# Fitting a nanobody to a bacterial flavin reductase

This site on a bacterial flavin reductase posed a mixed chemical problem. Aromatic and aliphatic side chains lay among glutamates, lysines and an arginine, many on loops, so a binder had to cover greasy surface while leaving polar groups with partners or water.

Target sequence: MNLSDKKRALKMFQYGLYILTAKATDPKESMPYAAATVTWVSQASFEPPLVMVGIRNESWANEAVKQSKSFALNVLGKNQKAMASKFFKEVHLDGNKINGCEFEAGVTGAPLFLEANAALECSVEERIKKGDHTIVIGKIVNARLNETEDEPMLLRDTGWSYGG

Starting nanobody: QVQLVESGGGVVQPGRSLRLSCAASGFLLNFREIGWYRQAPGKQRELVASIFVEFNAPNYADSVKGRFTISRDNSKNTMYLQMNSLKPEDTAVYYCATYQYILWSPRPIIHWGQGTQVTVSS

A model of the two together, with the target as the first chain:
């Protein structure tokens, strides 16, 4: 297999940009929430309404999702590159803000960001651990649209990459 | 254990360029963020530039945007900071740092190099 061709082909995949959130049932260092920027997200079924997301194995987000068996996907708008970058690193809780971003707890307990375009809350149906990311199959249990005018963000529009 | 060694510091005139290097050894796991910090006399250590490895996403302090460029050479396990159009305000000890993420913790461990002096003066 040509490794350069594989890498170039994988970089042709198009991704959105999302903040995955969850509420941990066994929090560490008094931090009850996980929030992490993710891109490997797709719809996986119409009925039942399923999504799939790749979560890096070595992450607090993966652990929080495993514990709570639930998560939310916060859909970012085209002008929210700066917000996305806040969730590359550790999360900091201050009242109703995580890394300075205002949120409300959803029906799952997961943070739903008020500034995001939308949020989908999911219950975990299955976790598949075969590589360096866990594939999480989530059933949509709640959806919220926020009043924004932004189109959804594409990873390609940021100049960043994830994959290959 | 992680070991970070900076090099490339020195004394230069305003408007000139320097290139700092940070060689990493002793630990081969992927880090989530690798970057450069600086500390001027009497000031707190501040972020200069970093790269979020997972997203290959550079981040720069406002004071250096457009003048500094962070880059990596994974084949040599080395990170670089290209510093152009240097100003006296850039005078500081520059530190290489990397973030090691612990699986069950929301907070990373930060590993620091020993620092390299950059002095910008006529």
């Amino acid at each position: 297999m040509n490794l350069s061709d594989k890498k170039r082909a994988l970089k042709m995949f198009q991704y959105g940009l999302y903040i995955l959130t969850a509420k941990a049932t066994d929090p560490k260092e008094s931090m009850p929430y996980a929030a992490a920027t993710v891109t490997w997200v797709s719809q996986a079924s119409f009925e039942p309404p399923l999504v799939m997301v790749g979560i890096r194995n070595e992450s607090w987000a993966n652990e929080a999702v495993k514990q709570s068996k639930s998560f939310a996907l916060n859909v970012l708008g085209k002008n929210q590159k700066a917000m996305a970058s806040k969730f590359f690193k550790e999360v900091h809780l201050d009242g109703n803000k995580i890394n300075g971003c205002e949120f409300e707890a959803g029906v799952t307990g997961a943070p739903l960001f008020l500034e995001a375009n939308a949020a989908l809350e999911c219950s975990v149906e299955e976790r598949i651990k075969k590589g360096d990311h866990t594939i999480v199959i989530g059933k949509i249990v709640n959806a919220r649209l926020n009043e924004t005018e932004d189109e959804p963000m594409l990873l390609r529009d940021t100049g960043w990459s994830y994959g290959g | 254990q992680v070991q970070l060694v900076e090099s490339g510091g020195g004394v230069v005139q305003p408007g000139r360029s320097l290139r700092l290097s940070c060689a990493a050894s002793g630990f081969l796991l992927n880090f989530r963020e690798i970057g450069w910090y600086r500390q001027a006399p009497g000031k707190q250590r501040e972020l200069v530039a970093s790269i979020f490895v997972e997203f290959n996403a550079p981040n720069y302090a406002d004071s250096v945007k457009g003048r500094f460029t962070i880059s990596r050479d994974n084949s040599k396990n080395t990170m670089y900071l290209q510093m152009n159009s240097l100003k006296p305000e850039d005078t500081a000890v520059y530190y290489c740092a990397t973030y090691q993420y612990i699986l069950w913790s929301p907070r990373p461990i930060i590993h620091w190099g020993q620092g390299t002096q950059v002095t910008v003066s006529s």

Every structure and binding verdict here came from computation, not experiment. Residues are numbered sequentially along each chain, not by an antibody scheme. Each variant was built from and compared with the incumbent, the best design up to that point.

## Glu54Phe + Ala57Pro

Glu54Phe + Ala57Pro, both in CDR2, ranked worse than the start. Glu54 had formed a salt bridge with target Arg56, while Ala57 had rested against target Phe88 and Trp160. The variant had no reliable pose, and neither mutation could be blamed separately.

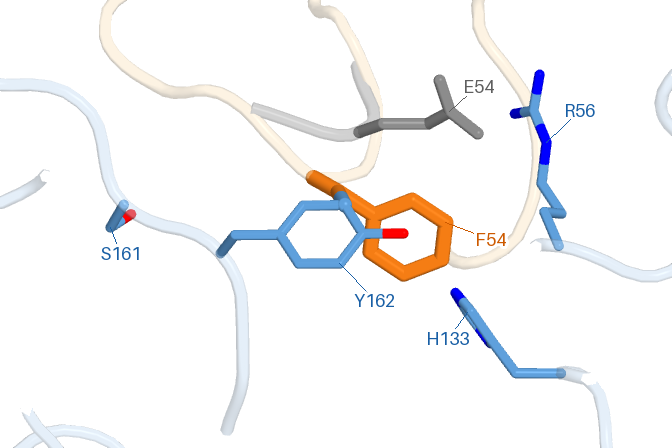
Glu54Phe, with the old side chain gray, the new one orange, and target Arg56, His133, Ser161 and Tyr162 blue. Throughout, dashed lines are the polar contacts of just the one model drawn; the discussion ignores those that don't recur across predictions.

## Ala57Lys + Trp104Tyr

Ala57Lys + Trp104Tyr was predicted to diminish binding and could not be placed confidently. A charged lysine may have suited Ala57's aromatic neighbours poorly, but Trp104, which had touched target Glu63 from CDR3, changed too.

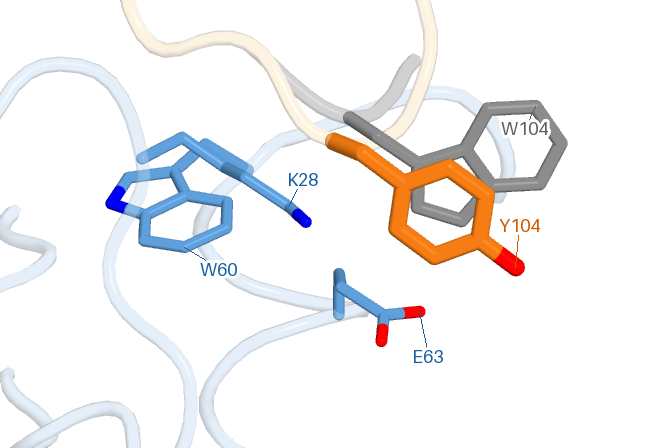
Trp104Tyr beside target Lys28, Trp60 and Glu63.

## Tyr99Val

Tyr99Val ranked better and became the incumbent. Neither side chain at this CDR3 position touched the target consistently, so the effect was probably indirect. Binder Glu54 gained a hydrogen bond to target Tyr162 and binder Phe55 reached target Val38, although binder Pro106 left target Glu29.

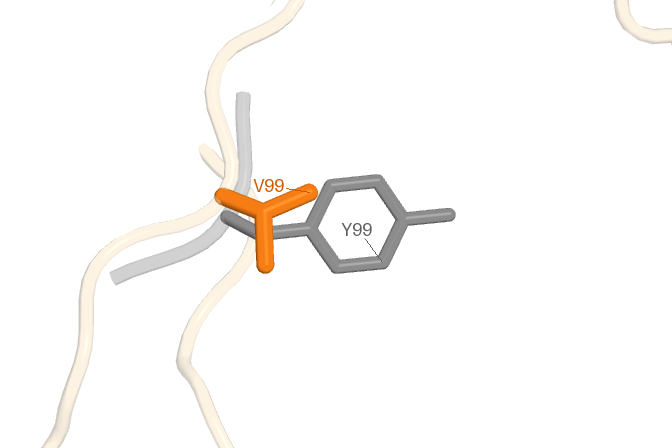
Tyr99Val, with no target residue close enough to draw.

## Leu103His + Ser105Trp

Leu103His + Ser105Trp, in CDR3, left the ranking about level and was not kept. Histidine lay against target Glu58 as leucine had, and tryptophan leaned on target Glu29, which serine had only grazed. The added bulk bought no net advantage.

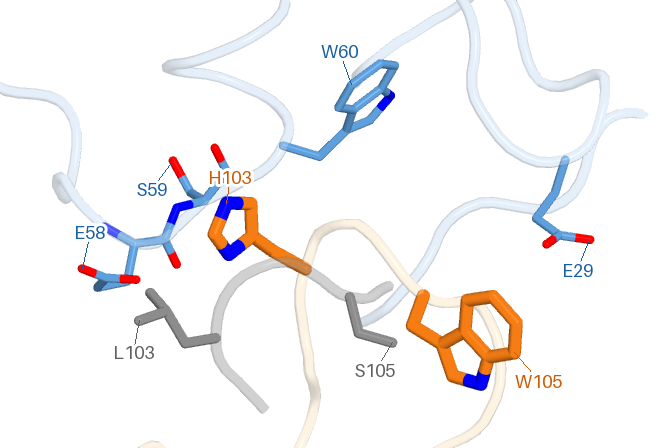
Leu103His + Ser105Trp near target Glu29, Glu58, Ser59 and Trp60, with the old binder laid onto the new pose.

## Trp104Tyr

Trp104Tyr alone was predicted to be harmless, and the incumbent stayed. The ring exchanged target Glu63 for Glu58. Meanwhile binder Arg107 gained a hydrogen bond to the backbone of target Val91 but lost its salt bridge with target Glu29, so gains and losses may have cancelled.

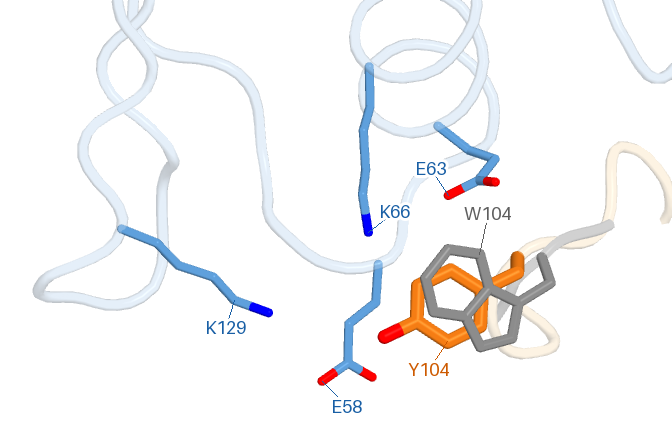
Trp104Tyr among target Glu58, Glu63, Lys66 and Lys129.

## Phe55Ile

Phe55Ile ranked far worse. This CDR2 phenylalanine had nestled among target Thr37, Val38, Thr39, Phe88, Leu155 and Tyr162, its backbone hydrogen-bonded to that of Ser161. No dependable pose remained, suggesting that a smaller, branched side chain could not fill the pocket.

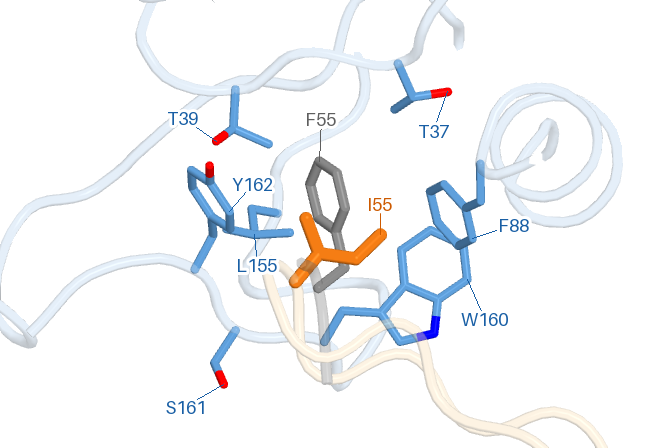
Phe55Ile with target residues including Thr37, Phe88, Leu155 and Tyr162.

## Glu54Ala

Glu54Ala was predicted to be harmful. Alanine still touched target Tyr162, but lost the hydrogen bond to it and the salt bridge with target Arg56. Binder Arg32 also lost contacts with target Lys89 and Glu90, so the carboxylate may have steadied the wider interface.

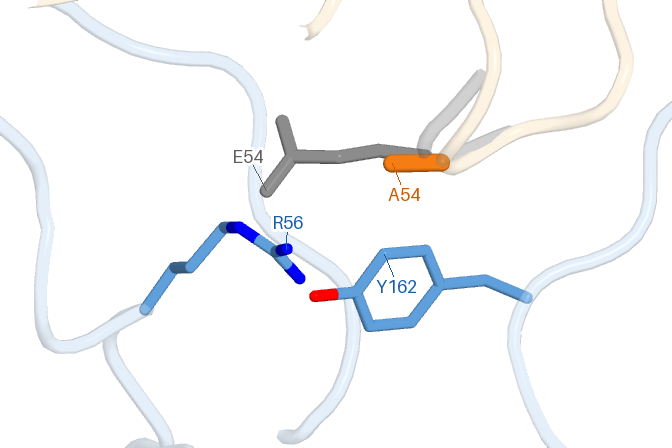
Glu54Ala beside target Arg56 and Tyr162.

## Phe52Val

Phe52Val, in CDR2, ranked worse. The ring had lain against target Phe88 and Lys89, and the variant's placement was uncertain. Valine was probably too short to cover the same surface.

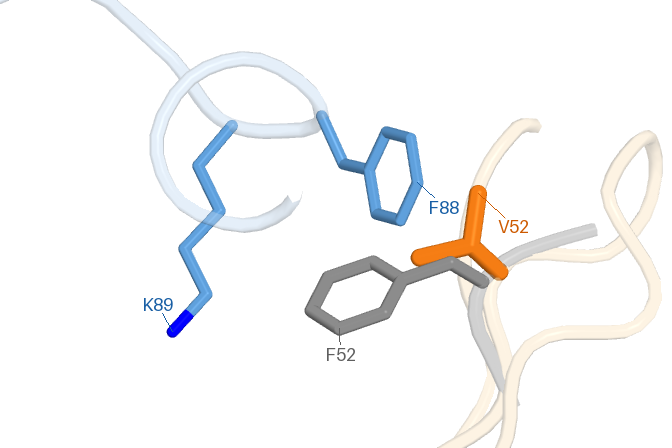
Phe52Val facing target Phe88 and Lys89.

## Phe55Lys

Phe55Lys was predicted to diminish binding greatly, and it yielded no trustworthy pose. The largely nonpolar pocket that had held the ring would presumably offer little compensation for stripping water from a charged amine.

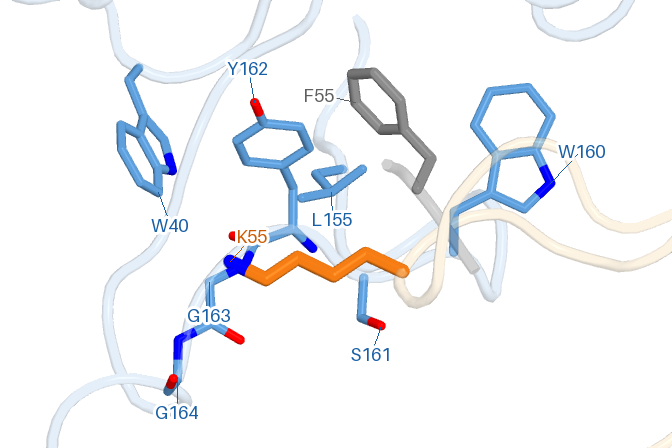
Phe55Lys laid onto the earlier design's pose, near target Trp40, Leu155, Trp160 and Tyr162.

## Asn56Leu

Asn56Leu ranked far worse, with no settled pose. Asparagine had only brushed target Ser161, so contacts did not explain the loss. It may have supported the shape of CDR2, since asparagine adopts backbone angles that leucine disfavors.

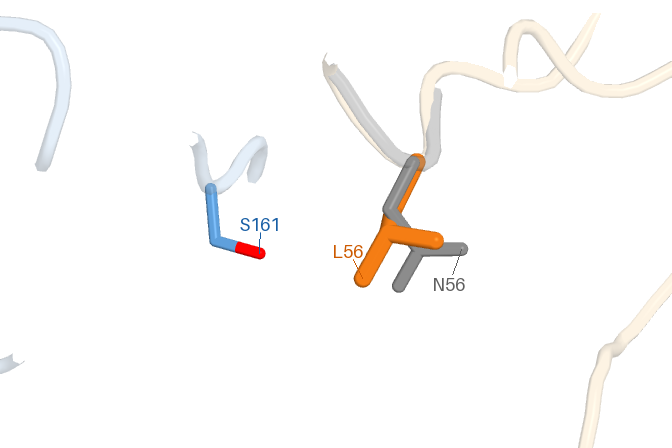
Asn56Leu next to target Ser161.

## Leu103Pro + Trp104Tyr

Leu103Pro + Trp104Tyr was predicted to boost binding greatly and became the incumbent. Proline kept the contact with target Glu58, while tyrosine touched both Glu58 and Glu63 and formed a new backbone-to-backbone hydrogen bond with Glu58. The gain came although binder Glu54 lost its hydrogen bond to target Tyr162, and binder Arg107 its salt bridge with target Glu29.

Because Trp104Tyr alone had been neutral, proline evidently mattered, either by itself or together with tyrosine. Its ring restricts the backbone and may have held CDR3 in position for the new bond.

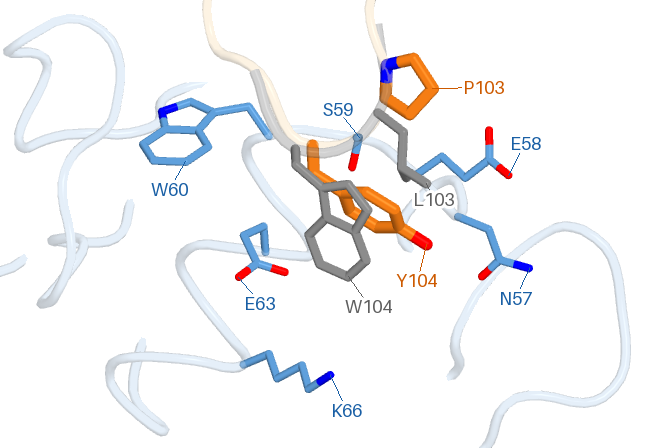
Leu103Pro + Trp104Tyr with target residues including Glu58, Trp60 and Glu63.

## Pro108Ser

Pro108Ser ranked better and was carried forward. Proline had simply rested on target Glu90, whereas serine made a backbone hydrogen bond to it, plausibly because replacing proline frees an amide NH. Binder Arg32 also traded its salt bridge with Glu90 for hydrogen bonds to the backbone of target Phe88 and Lys89.

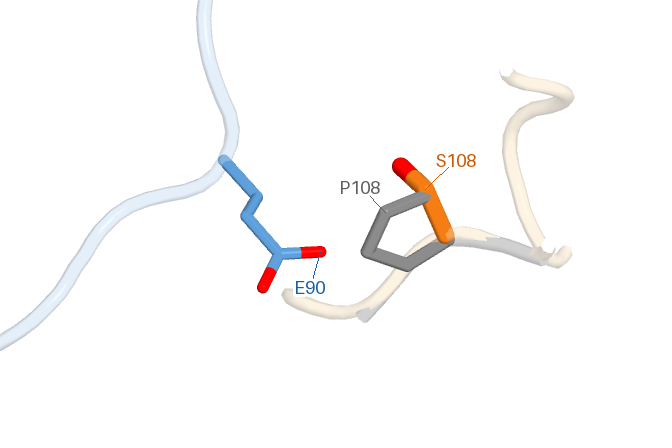
Pro108Ser beside target Glu90.

## Phe55Gln

Phe55Gln was predicted to be harmful. Glutamine preserved the backbone bond to target Ser161, but of the pocket residues it touched only Phe88. A new hydrogen bond from binder Tyr101 to target Arg56 apparently could not repay the lost packing.

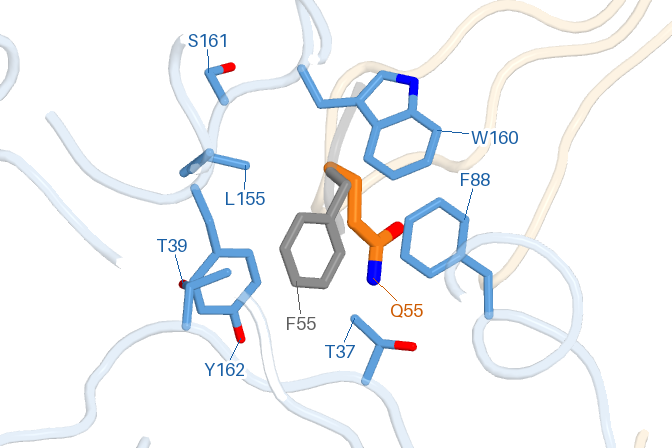
Phe55Gln with target residues including Phe88, Leu155, Ser161 and Tyr162.

## Arg32Trp + Pro106Trp

Arg32Trp + Pro106Trp ranked worse. In CDR1, Trp32 still touched target Lys89 and Glu90 but lacked arginine's hydrogen bonds to the target backbone. In CDR3, Trp106 kept proline's contacts with target Met31 and Trp60, lost Lys28, reached Glu90 and hydrogen-bonded to Glu29. Either mutation could have caused the decline.

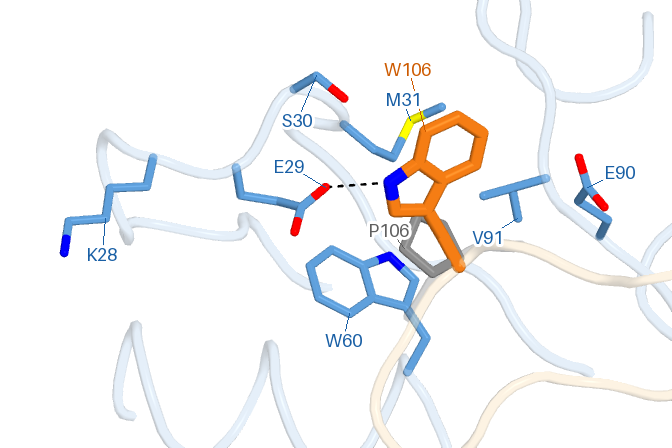
Pro106Trp with target residues including Glu29, Met31, Trp60 and Glu90.

## Glu54Ala

Glu54Ala, repeated on the current incumbent, ranked about the same and was not adopted. The salt bridge with target Arg56 disappeared again, but this time there was no hydrogen bond to target Tyr162 to lose, and the other contacts held. The glutamate's value seemed to depend on the surrounding design.

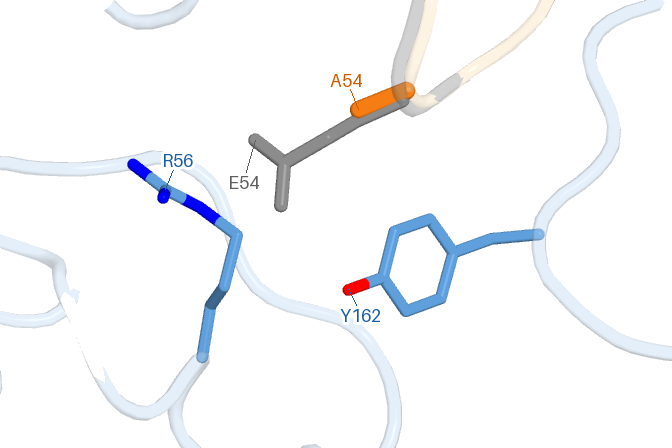
Glu54Ala near target Arg56 and Tyr162.

## Tyr101Phe

Tyr101Phe, in CDR3, was predicted to be harmless but did not displace the incumbent. Both rings lay against target Arg56, suggesting that the hydroxyl added little.

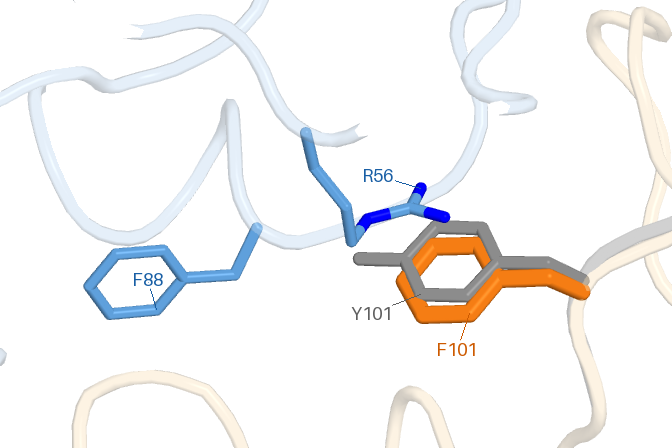
Tyr101Phe beside target Arg56 and Phe88.

## Glu54Pro + Arg107Thr

Glu54Pro + Arg107Thr was predicted to diminish binding. Proline gave up the salt bridge with target Arg56, and threonine lost both a salt bridge with target Glu90 and the bond to the Val91 backbone. Binder Arg32 also let go of the target backbone. The tolerance for alanine at 54 cast suspicion on Arg107Thr, but proline could equally have distorted CDR2.

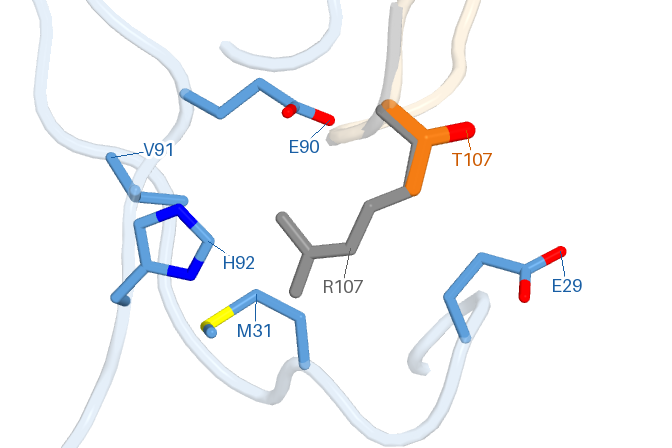
Arg107Thr among target Glu29, Met31, Glu90, Val91 and His92.

## Phe55Ile

Phe55Ile ranked worse on this incumbent too, though less severely than before. Isoleucine kept the backbone bond to target Ser161 and touched Phe88 and Trp160, but missed Thr37, Val38, Thr39, Leu155 and Tyr162. The revised CDR3 may have cushioned the loss.

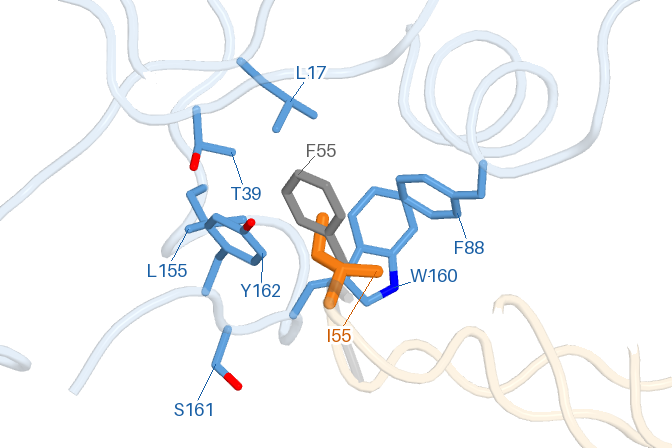
Phe55Ile with target residues including Phe88, Trp160 and Ser161.

## What this target wants from a binder

The best design combined Tyr99Val + Leu103Pro + Trp104Tyr + Pro108Ser. It ranked far better than the start, with a confidently predicted interface.

Final sequence: QVQLVESGGGVVQPGRSLRLSCAASGFLLNFREIGWYRQAPGKQRELVASIFVEFNAPNYADSVKGRFTISRDNSKNTMYLQMNSLKPEDTAVYYCATVQYIPYSPRSIIHWGQGTQVTVSS

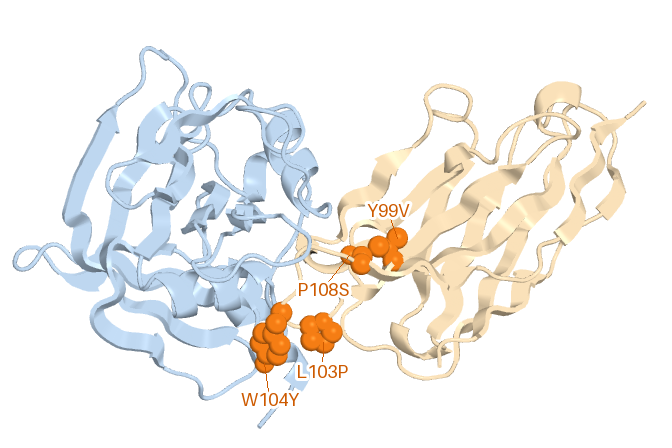
The final complex, with the target pale blue, the binder pale orange and side chains that differ from the start as orange spheres.

In CDR2, the predictions favored Phe55 filling the pocket around target Phe88, Leu155 and Tyr162, Phe52 covering target Phe88 and Lys89, and asparagine at 56. In CDR3, they favored valine at 99, Pro103 with Tyr104 against target Glu58, and Ser108 at target Glu90. Both of those glutamates were engaged through the binder's backbone.

The best design also retained Arg32 and Arg107 along the target's Phe88 to Val91 stretch, with compact Ala57 and Pro106 against aromatic surface, although these were only mutated in pairs. Position 101 accepted either ring tried, and Glu54 became dispensable in the final background. Above all, the predictions argued against putting an aliphatic, polar or charged side chain at 55, shrinking Phe52 or placing leucine at 56, and no variant with an added tryptophan came out ahead.